# Antibody Fv replacements against dynein light chain roadblock

The target was dynein light chain roadblock from Drosophilinae.

Target sequence: MSAEVEELLKRFQSMKNVTGIVVVDNDGIPIKTTLDYTLTLHYAALMQTVREKARQVVLDLDATNEFTFLRLRTEQNEVMLCPQEDYFIMVIQSPCD

Starting Fv, with VH and VL each numbered sequentially: VH: EVQLVESGGGLVQPGGSLKLSCAASGFTSSVVATNWVRQAPGKGLEWVARILTKRFWEDTYYADSVKDRFTISRDDSKNTAYLQMNNLKTEDTAVYYCAREVFRGPVYYQYWGQGTLVTVSS VL: QTVVTQEPSLTVSPGGTVTLTCGSSTGAVTTGYFPNWVQQKPGQAPRGLIGSTSYRISGTPARFSGSLLGGKAALTLSGVQPEDEAEYYCLLAYPDLDVFGGGTKLTVL

Modelled complex:
């Protein structure tokens, strides 16, 4: 389990313009992070609401479907939410050009 | 349901050392940090140090007033945090509380011990 | 040097309403400071009341509420009881450290 998380972290860290990665368990508690402590908790708390609502939308549209990926683009950055079997990966990227 | 018990306080001369312990009874995966908070006689609360859990690589943080003199550590096998205090000064005289932060979306100091008194005087 | 500022003392009548404030020397207080409110009665250990701005910690009476108000964290007590007479500390989280305010002594007359 933690070896799988470490490999995923390495893969995402090699991506262009990645500025942060936070891994949370299915209860939303952080288990790995590249950000400082307070910023990790801030992202984890705020994105927990987004994750829960996104999952509910997918299931309400089709109960046989599954939420697999969300990308939230803002003026300042992008946040990718990547559900896995036992955890959730959040990847923060700076704007591309 | 976590209870925290501090120990190791006492009387020490300036320049001396003490090691405080904060033993926890019980565990919850939502705990993210253990803190030491002190209160000098008749004064307010002062944050002293923090150690994070292993998910945050057990990172440590210190108030400027104690940096390089105090060391916070933890031992998961004993469910205990420690504060090693070296080169003590009279201004370090206080009741020392340990407190644990939890994260459940909100983050907050949920568990507090009853404190242990440290007196630094000649 | 970072300073967290609270009113030194406030007085309220039983049944009344009072708001305590908590300001940061670094600027307006936001949810990212995770404002906490801690109660301490004479001779007792501190007790957490409110976390992350407005989250009522288990066991905190409903008359306590937390918010952001005018660039400060705020603790509002509505329907104050005599047992609410205590010292109330605000705690703000900064990147490298936590900082307590000086505390507000609440007197219930």
């Amino acid at each position: 389990m933690s070896a799988e998380v470490e490999e995923l972290l390495k893969r995402f860290q090699s991506m262009k313009n990645v500025t942060g990665i936070v891994v949370v368990d299915n209860d939303g508690i952080p288990i790995k992070t590249t950000l400082d402590y307070t910023l990790t908790l801030h992202y984890a708390a705020l994105m927990q609401t987004v994750r829960e609502k996104a999952r509910q939308v997918v299931l309400d549209l089709d109960a046989t479907n599954e939420f697999t990926f969300l990308r939230l683009r803002t003026e300042q950055n992008e946040v990718m939410l990547c559900p896995q079997e036992d955890y959730f990966i959040m990847v923060i990227q700076s704007p591309c050009d | 349901e976590v209870q925290l018990v501090e120990s190791g306080g006492g009387l020490v001369q300036p320049g001396g050392s003490l090691k405080l312990s904060c033993a926890a009874s019980g565990f919850t995966s939502s705990v993210v940090a253990t803190n030491w908070v002190r209160q000098a006689p008749g004064k307010g609360l002062e944050w002293v140090a923090r150690i994070l859990t292993k998910r945050f690589w057990e990172d440590t943080y210190y108030a400027d007033s104690v940096k390089d003199r105090f060391t916070i550590s933890r031992d998961d096998s004993k469910n205990t945090a420690y504060l090693q205090m070296n080169n003590l000064k009279t201004e370090d005289t206080a009741v020392y509380y340990c407190a644990r932060e939890v994260f459940r979306g909100p983050v907050y100091y949920q568990y507090w011990g009853q404190g242990t008194l440290v007196t630094v005087s000649s | 040097q970072t300073v967290v500022t609270q009113e030194p003392s406030l007085t309220v009548s039983p049944g009344g309403t009072v708001t305590l404030t908590c300001g940061s020397s670094t600027g307006a207080v936001t949810t990212g400071y995770f404002p906490n409110w801690v109660q301490q009665k004479p001779g007792q250990a501190p007790r957490g009341l409110i976390g992350s701005t407005s989250y009522r910690i288990s066991g905190t009476p409903a008359r306590f509420s937390g918010s952001l108000l005018g660039g400060k964290a705020a603790l509002t007590l509505s329907g104050v009881q005599p047992e609410d007479e205590a010292e109330y500390y605000c705690l703000l989280a900064y990147p490298d450290l936590d900082v307590f305010g000086g505390g507000t002594k609440l007197t219930v007359l």

All structures and effects on binding were computed predictions of the interface, and none was measured.

## VL alanine 93 to tyrosine

This replacement appeared to improve predicted binding. VL Ala93 had only grazed target Thr38, whereas tyrosine packed against it, probably filling spare space. Elsewhere, VH Arg55 traded a hydrogen bond to the target's Pro30 backbone for a salt bridge with target Asp25, and VL Thr31 gained a hydrogen bond to target His42. The mutant became the current lead.

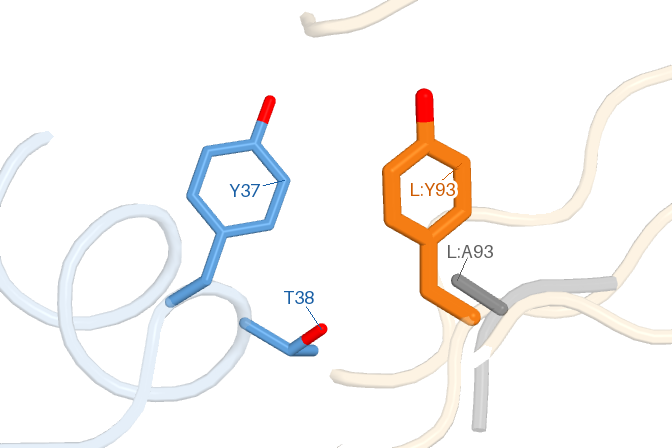
VL alanine 93 to tyrosine beside target Tyr37 and Thr38, with the old side chain gray, the new one orange and target residues blue. Dashes in these pictures mark polar contacts in a single prediction; the discussion ignores those that don't recur across predictions.

## VH glutamate 101 to glutamine

Modelled against the target, the glutamine mutant lost affinity and was set aside. Both side chains packed against target Tyr37 and hydrogen-bonded to it, so local contacts did not explain the loss, although VL Thr31 lost its bond to target His42.

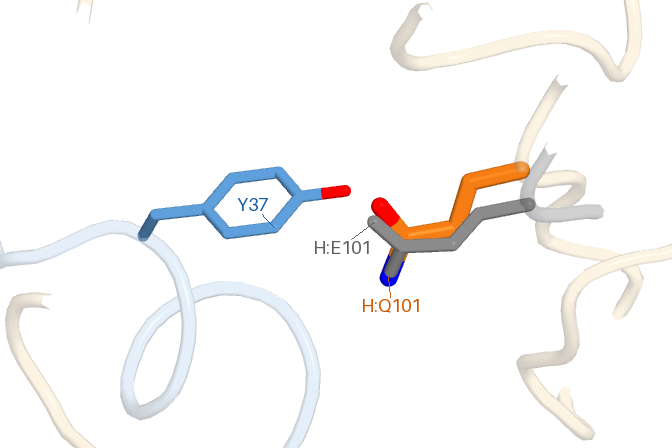
VH glutamate 101 to glutamine beside target Tyr37.

## VH phenylalanine 103 to leucine and VL phenylalanine 34 to glycine

With this pair, binding was expected to fall far below that of the current lead. VH Phe103 had covered the target's hydrophobic patch of Ile29, Pro30, Leu41, Ala44 and Ala45, while VL Phe34 had rested on target Thr38, Leu41 and His42. The mutant could not be placed reliably. Removing both rings probably cost too much packing, but their separate effects were unknown.

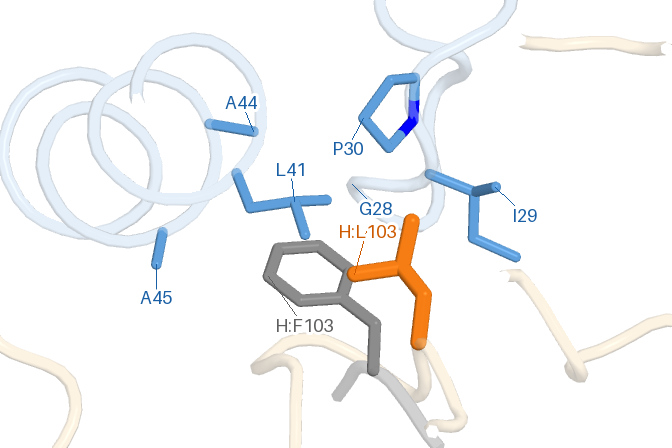
VH phenylalanine 103 to leucine near target Ile29, Pro30, Leu41 and Ala45.

## VH glutamate 101 to aspartate and VL tyrosine 93 to valine

These replacements appeared to impair predicted binding severely, and no dependable complex emerged. In the current lead, VH Glu101 reached target Tyr37 and VL Tyr93 reached target Thr38. Either shorter side chain may have fallen short of its partner, even though aspartate kept the negative charge.

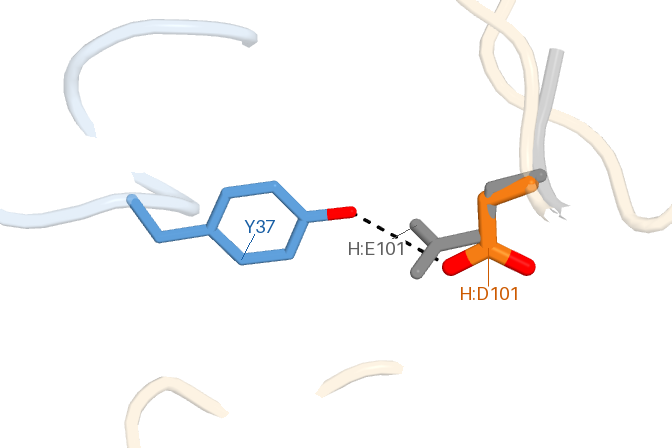
VH glutamate 101 to aspartate beside target Tyr37.

## VH leucine 52 to phenylalanine and VL proline 95 to glycine

This mutant showed a large loss in computed affinity. VH Leu52 had leaned on target Tyr37 and VL Pro95 on target Asp36, but the new arrangement was too uncertain to read. Phenylalanine might have crowded its site, or glycine might have loosened a loop that proline had stiffened.

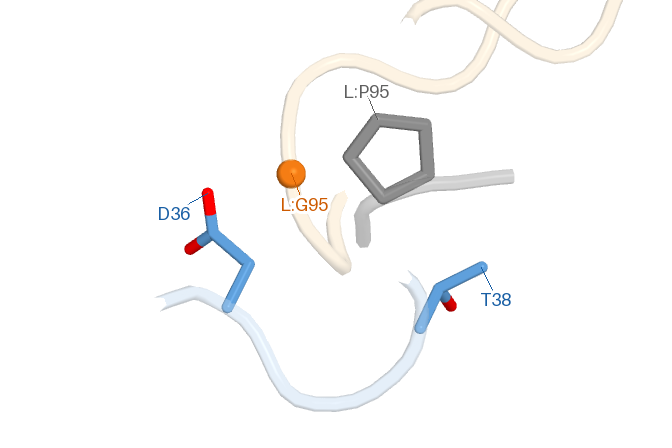
VL proline 95 to glycine near target Asp36 and Thr38.

## VH serine 29 to leucine and VL tyrosine 94 to valine

Binding was expected to decrease relative to the current lead. VH position 29 only brushed target Ile29 with either side chain. The VL Tyr94 backbone had hydrogen-bonded to target Thr38, which valine scarcely reached. Side chains influence backbone shape, so branched valine may have displaced the loop, though it was not tested alone.

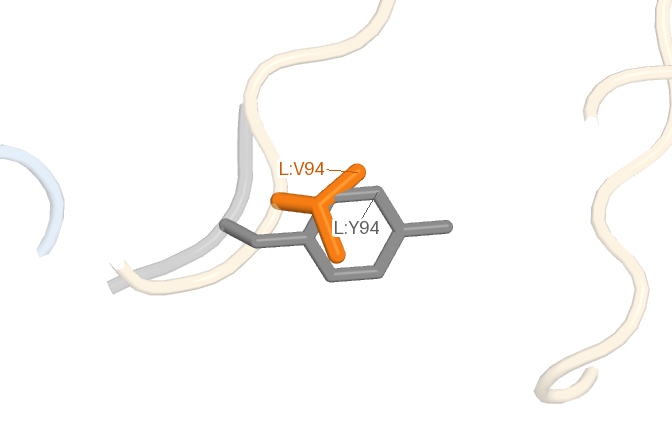
VL tyrosine 94 to valine, with no target residue near enough to draw.

## VH tryptophan 57 to phenylalanine and VL tyrosine 93 to isoleucine

The pair appeared to have little effect on predicted binding and was not kept. VH Trp57 had lain against target Lys32 and Thr33, whereas phenylalanine found no consistent partner, and VL Ile93 only skimmed target Thr38. The salt bridge from VH Arg55 to target Asp25 also went. New packing of VH Val32 against target Tyr37 may have compensated, but the contacts explained the level outcome poorly.

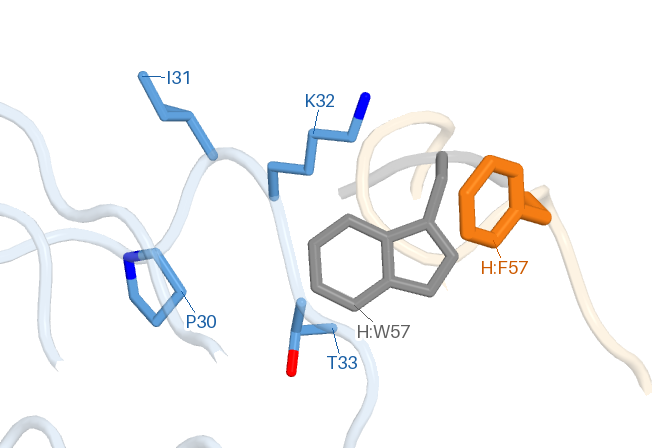
VH tryptophan 57 to phenylalanine near target Pro30, Ile31, Lys32 and Thr33.

## VL tyrosine 93 to aspartate

The aspartate mutant suffered a large loss in predicted affinity and gave no trustworthy structure. A short, charged group had replaced the ring lying against target Thr38. Burying a carboxylate without a compensating partner is costly, which may explain why this mutant fared so much worse than the one containing isoleucine.

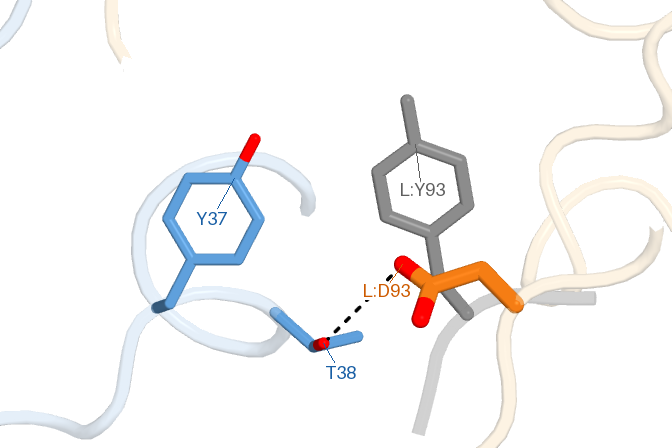
VL tyrosine 93 to aspartate beside target Tyr37 and Thr38.

## VH phenylalanine 103 to isoleucine and VL tyrosine 93 to histidine

Binding was expected to drop steeply from the current lead, and the mutant's placement was unresolved. Isoleucine may have covered the target's hydrophobic patch less well than a flat ring, or the smaller, more polar histidine may have fitted poorly against target Thr38.

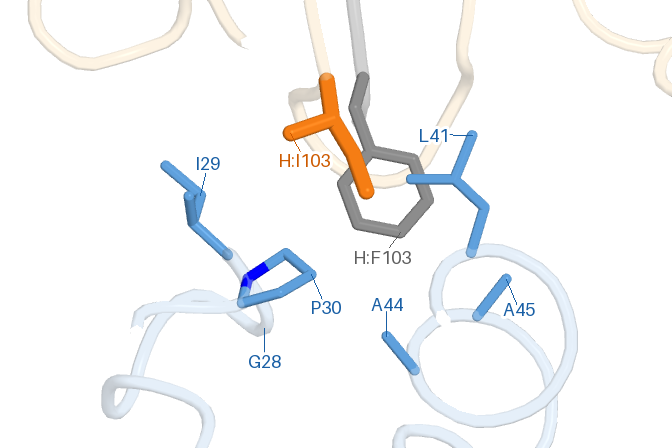
VH phenylalanine 103 to isoleucine near target Ile29, Pro30, Leu41 and Ala45.

## VL glycine 32 to asparagine and VL phenylalanine 34 to tryptophan

Together, these replacements appeared to improve modelled binding. VL Gly32 had hardly met the target, but asparagine packed against target His42 and hydrogen-bonded to it, while VL Thr31 lost its bond there. VL Trp34 preserved the contacts with target Thr38, Leu41 and His42, and VH Trp57 gained one with target Leu41. The amide, the larger ring or both could have helped, and this mutant became the current lead.

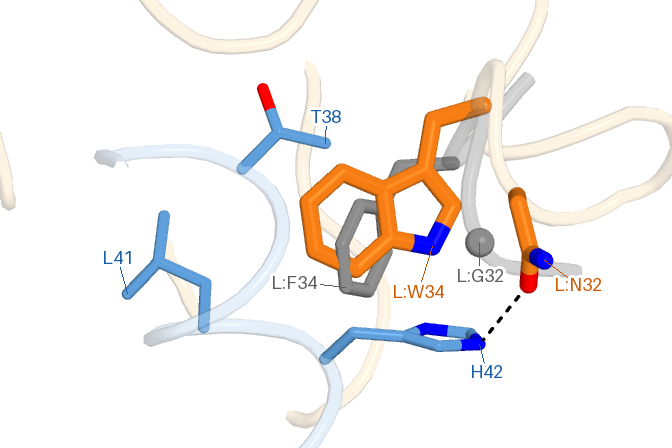
VL glycine 32 to asparagine and phenylalanine 34 to tryptophan near target Thr38, Leu41 and His42.

## VH arginine 55 to tyrosine and VL tyrosine 94 to glutamine

Computed affinity fell sharply for this mutant. VH Arg55 had formed salt bridges with target Asp25 and Asp27, which neutral tyrosine could not replace; it settled against target Ile31 instead. VL Gln94 lost the backbone hydrogen bond to target Thr38. Losing polar anchors on both chains probably contributed.

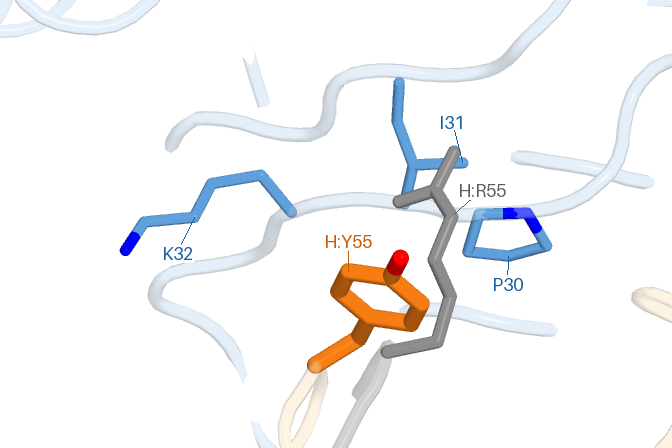
VH arginine 55 to tyrosine near target Pro30, Ile31 and Lys32, with the old binder superimposed on the new pose.

## VH glycine 105 to serine

With serine, binding was expected to be far weaker than in the current lead. Both residues made only glancing contact with target Ala45, yet VH Arg55 lost its salt bridges to target Asp25 and Asp27. Glycine allows backbone angles that other residues resist, so serine may have reshaped the loop and disturbed distant contacts.

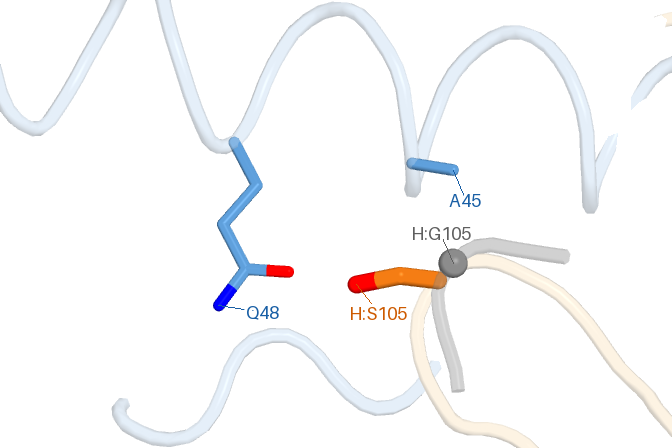
VH glycine 105 to serine near target Ala45 and Gln48.

## VH tryptophan 57 to tyrosine and VH glycine 105 to aspartate

This pair appeared to impair predicted binding greatly, leaving no reliable bound structure. In the current lead, VH Trp57 spanned target Pro30, Ile31, Thr33, Tyr37, Thr40 and Leu41. Tyrosine offered less surface, but the serine mutant suggested that losing VH Gly105 alone might have been enough.

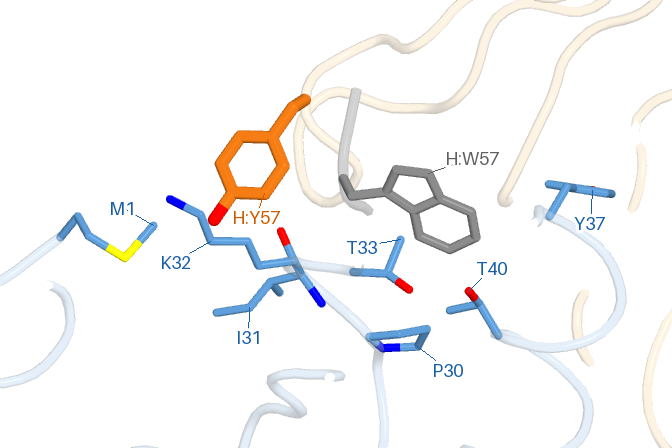
VH tryptophan 57 to tyrosine near target Pro30, Ile31, Thr33 and Tyr37, with the mutant superimposed on the earlier pose.

## VH serine 30 to arginine and VL tryptophan 34 to leucine

Modelled against the target, this mutant gained affinity and became the current lead. VH Ser30 had lacked a stable partner, whereas the long arginine lay against target Ile29 and hydrogen-bonded to the backbone of target Asp27. VL Leu34 held target Thr38 and His42 but gave up Leu41. Arginine's reach was a plausible source of the gain, although neither replacement was isolated.

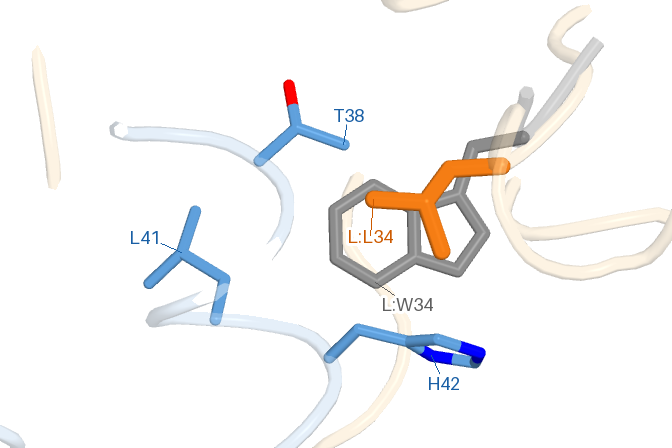
VL tryptophan 34 to leucine near target Thr38, Leu41 and His42.

## VH phenylalanine 103 to tyrosine

Binding was expected to stay about level with the current lead. Tyrosine retained the packing against target Pro30, Leu41 and Ala45, reached Ile29 and hydrogen-bonded to the Ala45 backbone. The cost of stripping water from its hydroxyl may have offset these additions. Phenylalanine was kept.

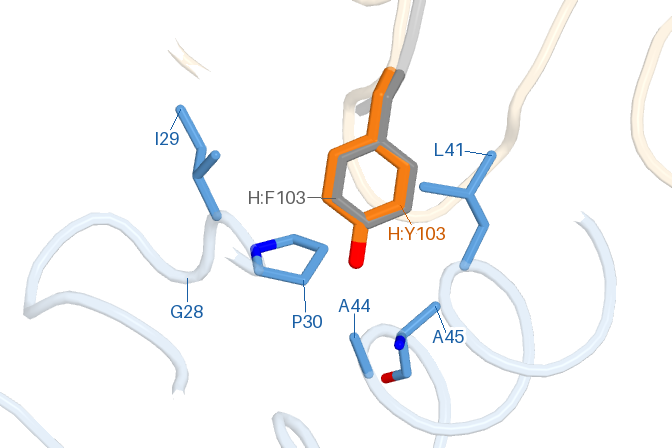
VH phenylalanine 103 to tyrosine near target Ile29, Pro30, Leu41 and Ala45.

## VH arginine 55 to tyrosine

On its own, this replacement appeared to impair predicted binding and was not kept. The binder shifted, and tyrosine met target Pro30, Ile31, Thr33 and Tyr37, with a hydrogen bond between its backbone and that of Ile31. These contacts apparently did not make up for the lost salt bridges to target Asp25 and Asp27 and the lost hydrogen bond from VH Arg50 to target Tyr37.

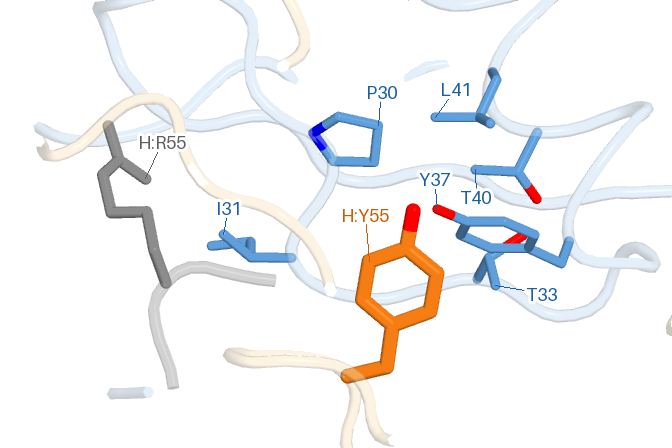
VH arginine 55 to tyrosine near target Pro30, Ile31, Thr33 and Tyr37, with the old binder superimposed on the new pose.

## The resulting design and what the predictions favored

The best design carried VH serine 30 to arginine, VL glycine 32 to asparagine, VL phenylalanine 34 to leucine and VL alanine 93 to tyrosine. Its predicted binding was far better than the starting Fv's, with moderate confidence in the modelled interface.

Its sequence: VH: EVQLVESGGGLVQPGGSLKLSCAASGFTSRVVATNWVRQAPGKGLEWVARILTKRFWEDTYYADSVKDRFTISRDDSKNTAYLQMNNLKTEDTAVYYCAREVFRGPVYYQYWGQGTLVTVSS VL: QTVVTQEPSLTVSPGGTVTLTCGSSTGAVTTNYLPNWVQQKPGQAPRGLIGSTSYRISGTPARFSGSLLGGKAALTLSGVQPEDEAEYYCLLYYPDLDVFGGGTKLTVL

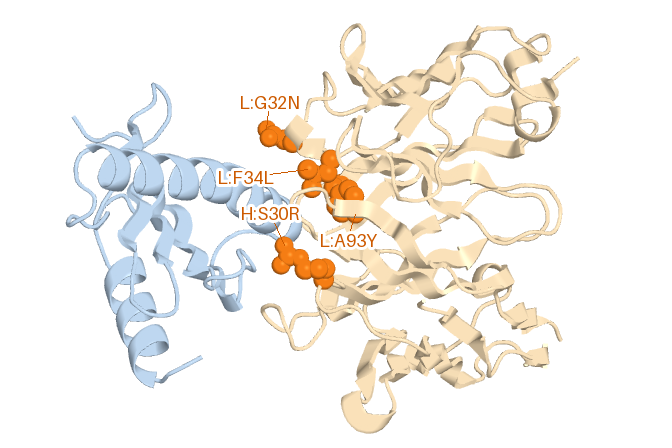
The whole complex, with the target pale blue, the binder pale orange and side chains that differ from the start as orange spheres.

At the target's loop containing Asp25, Asp27 and Ile29, the predictions favored arginine at VH 55 for salt bridges and, less certainly, at VH 30 for reach. Over the hydrophobic surface around target Pro30 and Leu41, they favored phenylalanine or tyrosine at VH 103, alongside the rings of VH Phe56 and Trp57, although phenylalanine at VH 57 was tolerated in one pair.

On the target's helix, Tyr37 was held by VH Arg50, Leu52 and Glu101, with glutamate preferred to glutamine. Target Thr38 and His42 were best served by a bulky, uncharged residue at VL 93, a hydrogen-bonding amide at VL 32, a hydrophobic side chain at VL 34 and the backbone of VL Tyr94 and Pro95.

The predictions argued most directly against aspartate at VL 93, serine in place of VH Gly105 and trading the charge of VH Arg55 for a ring. Aliphatic residues at VH 103 and replacements at VL 94 or 95 also fared poorly, but were tested only in pairs.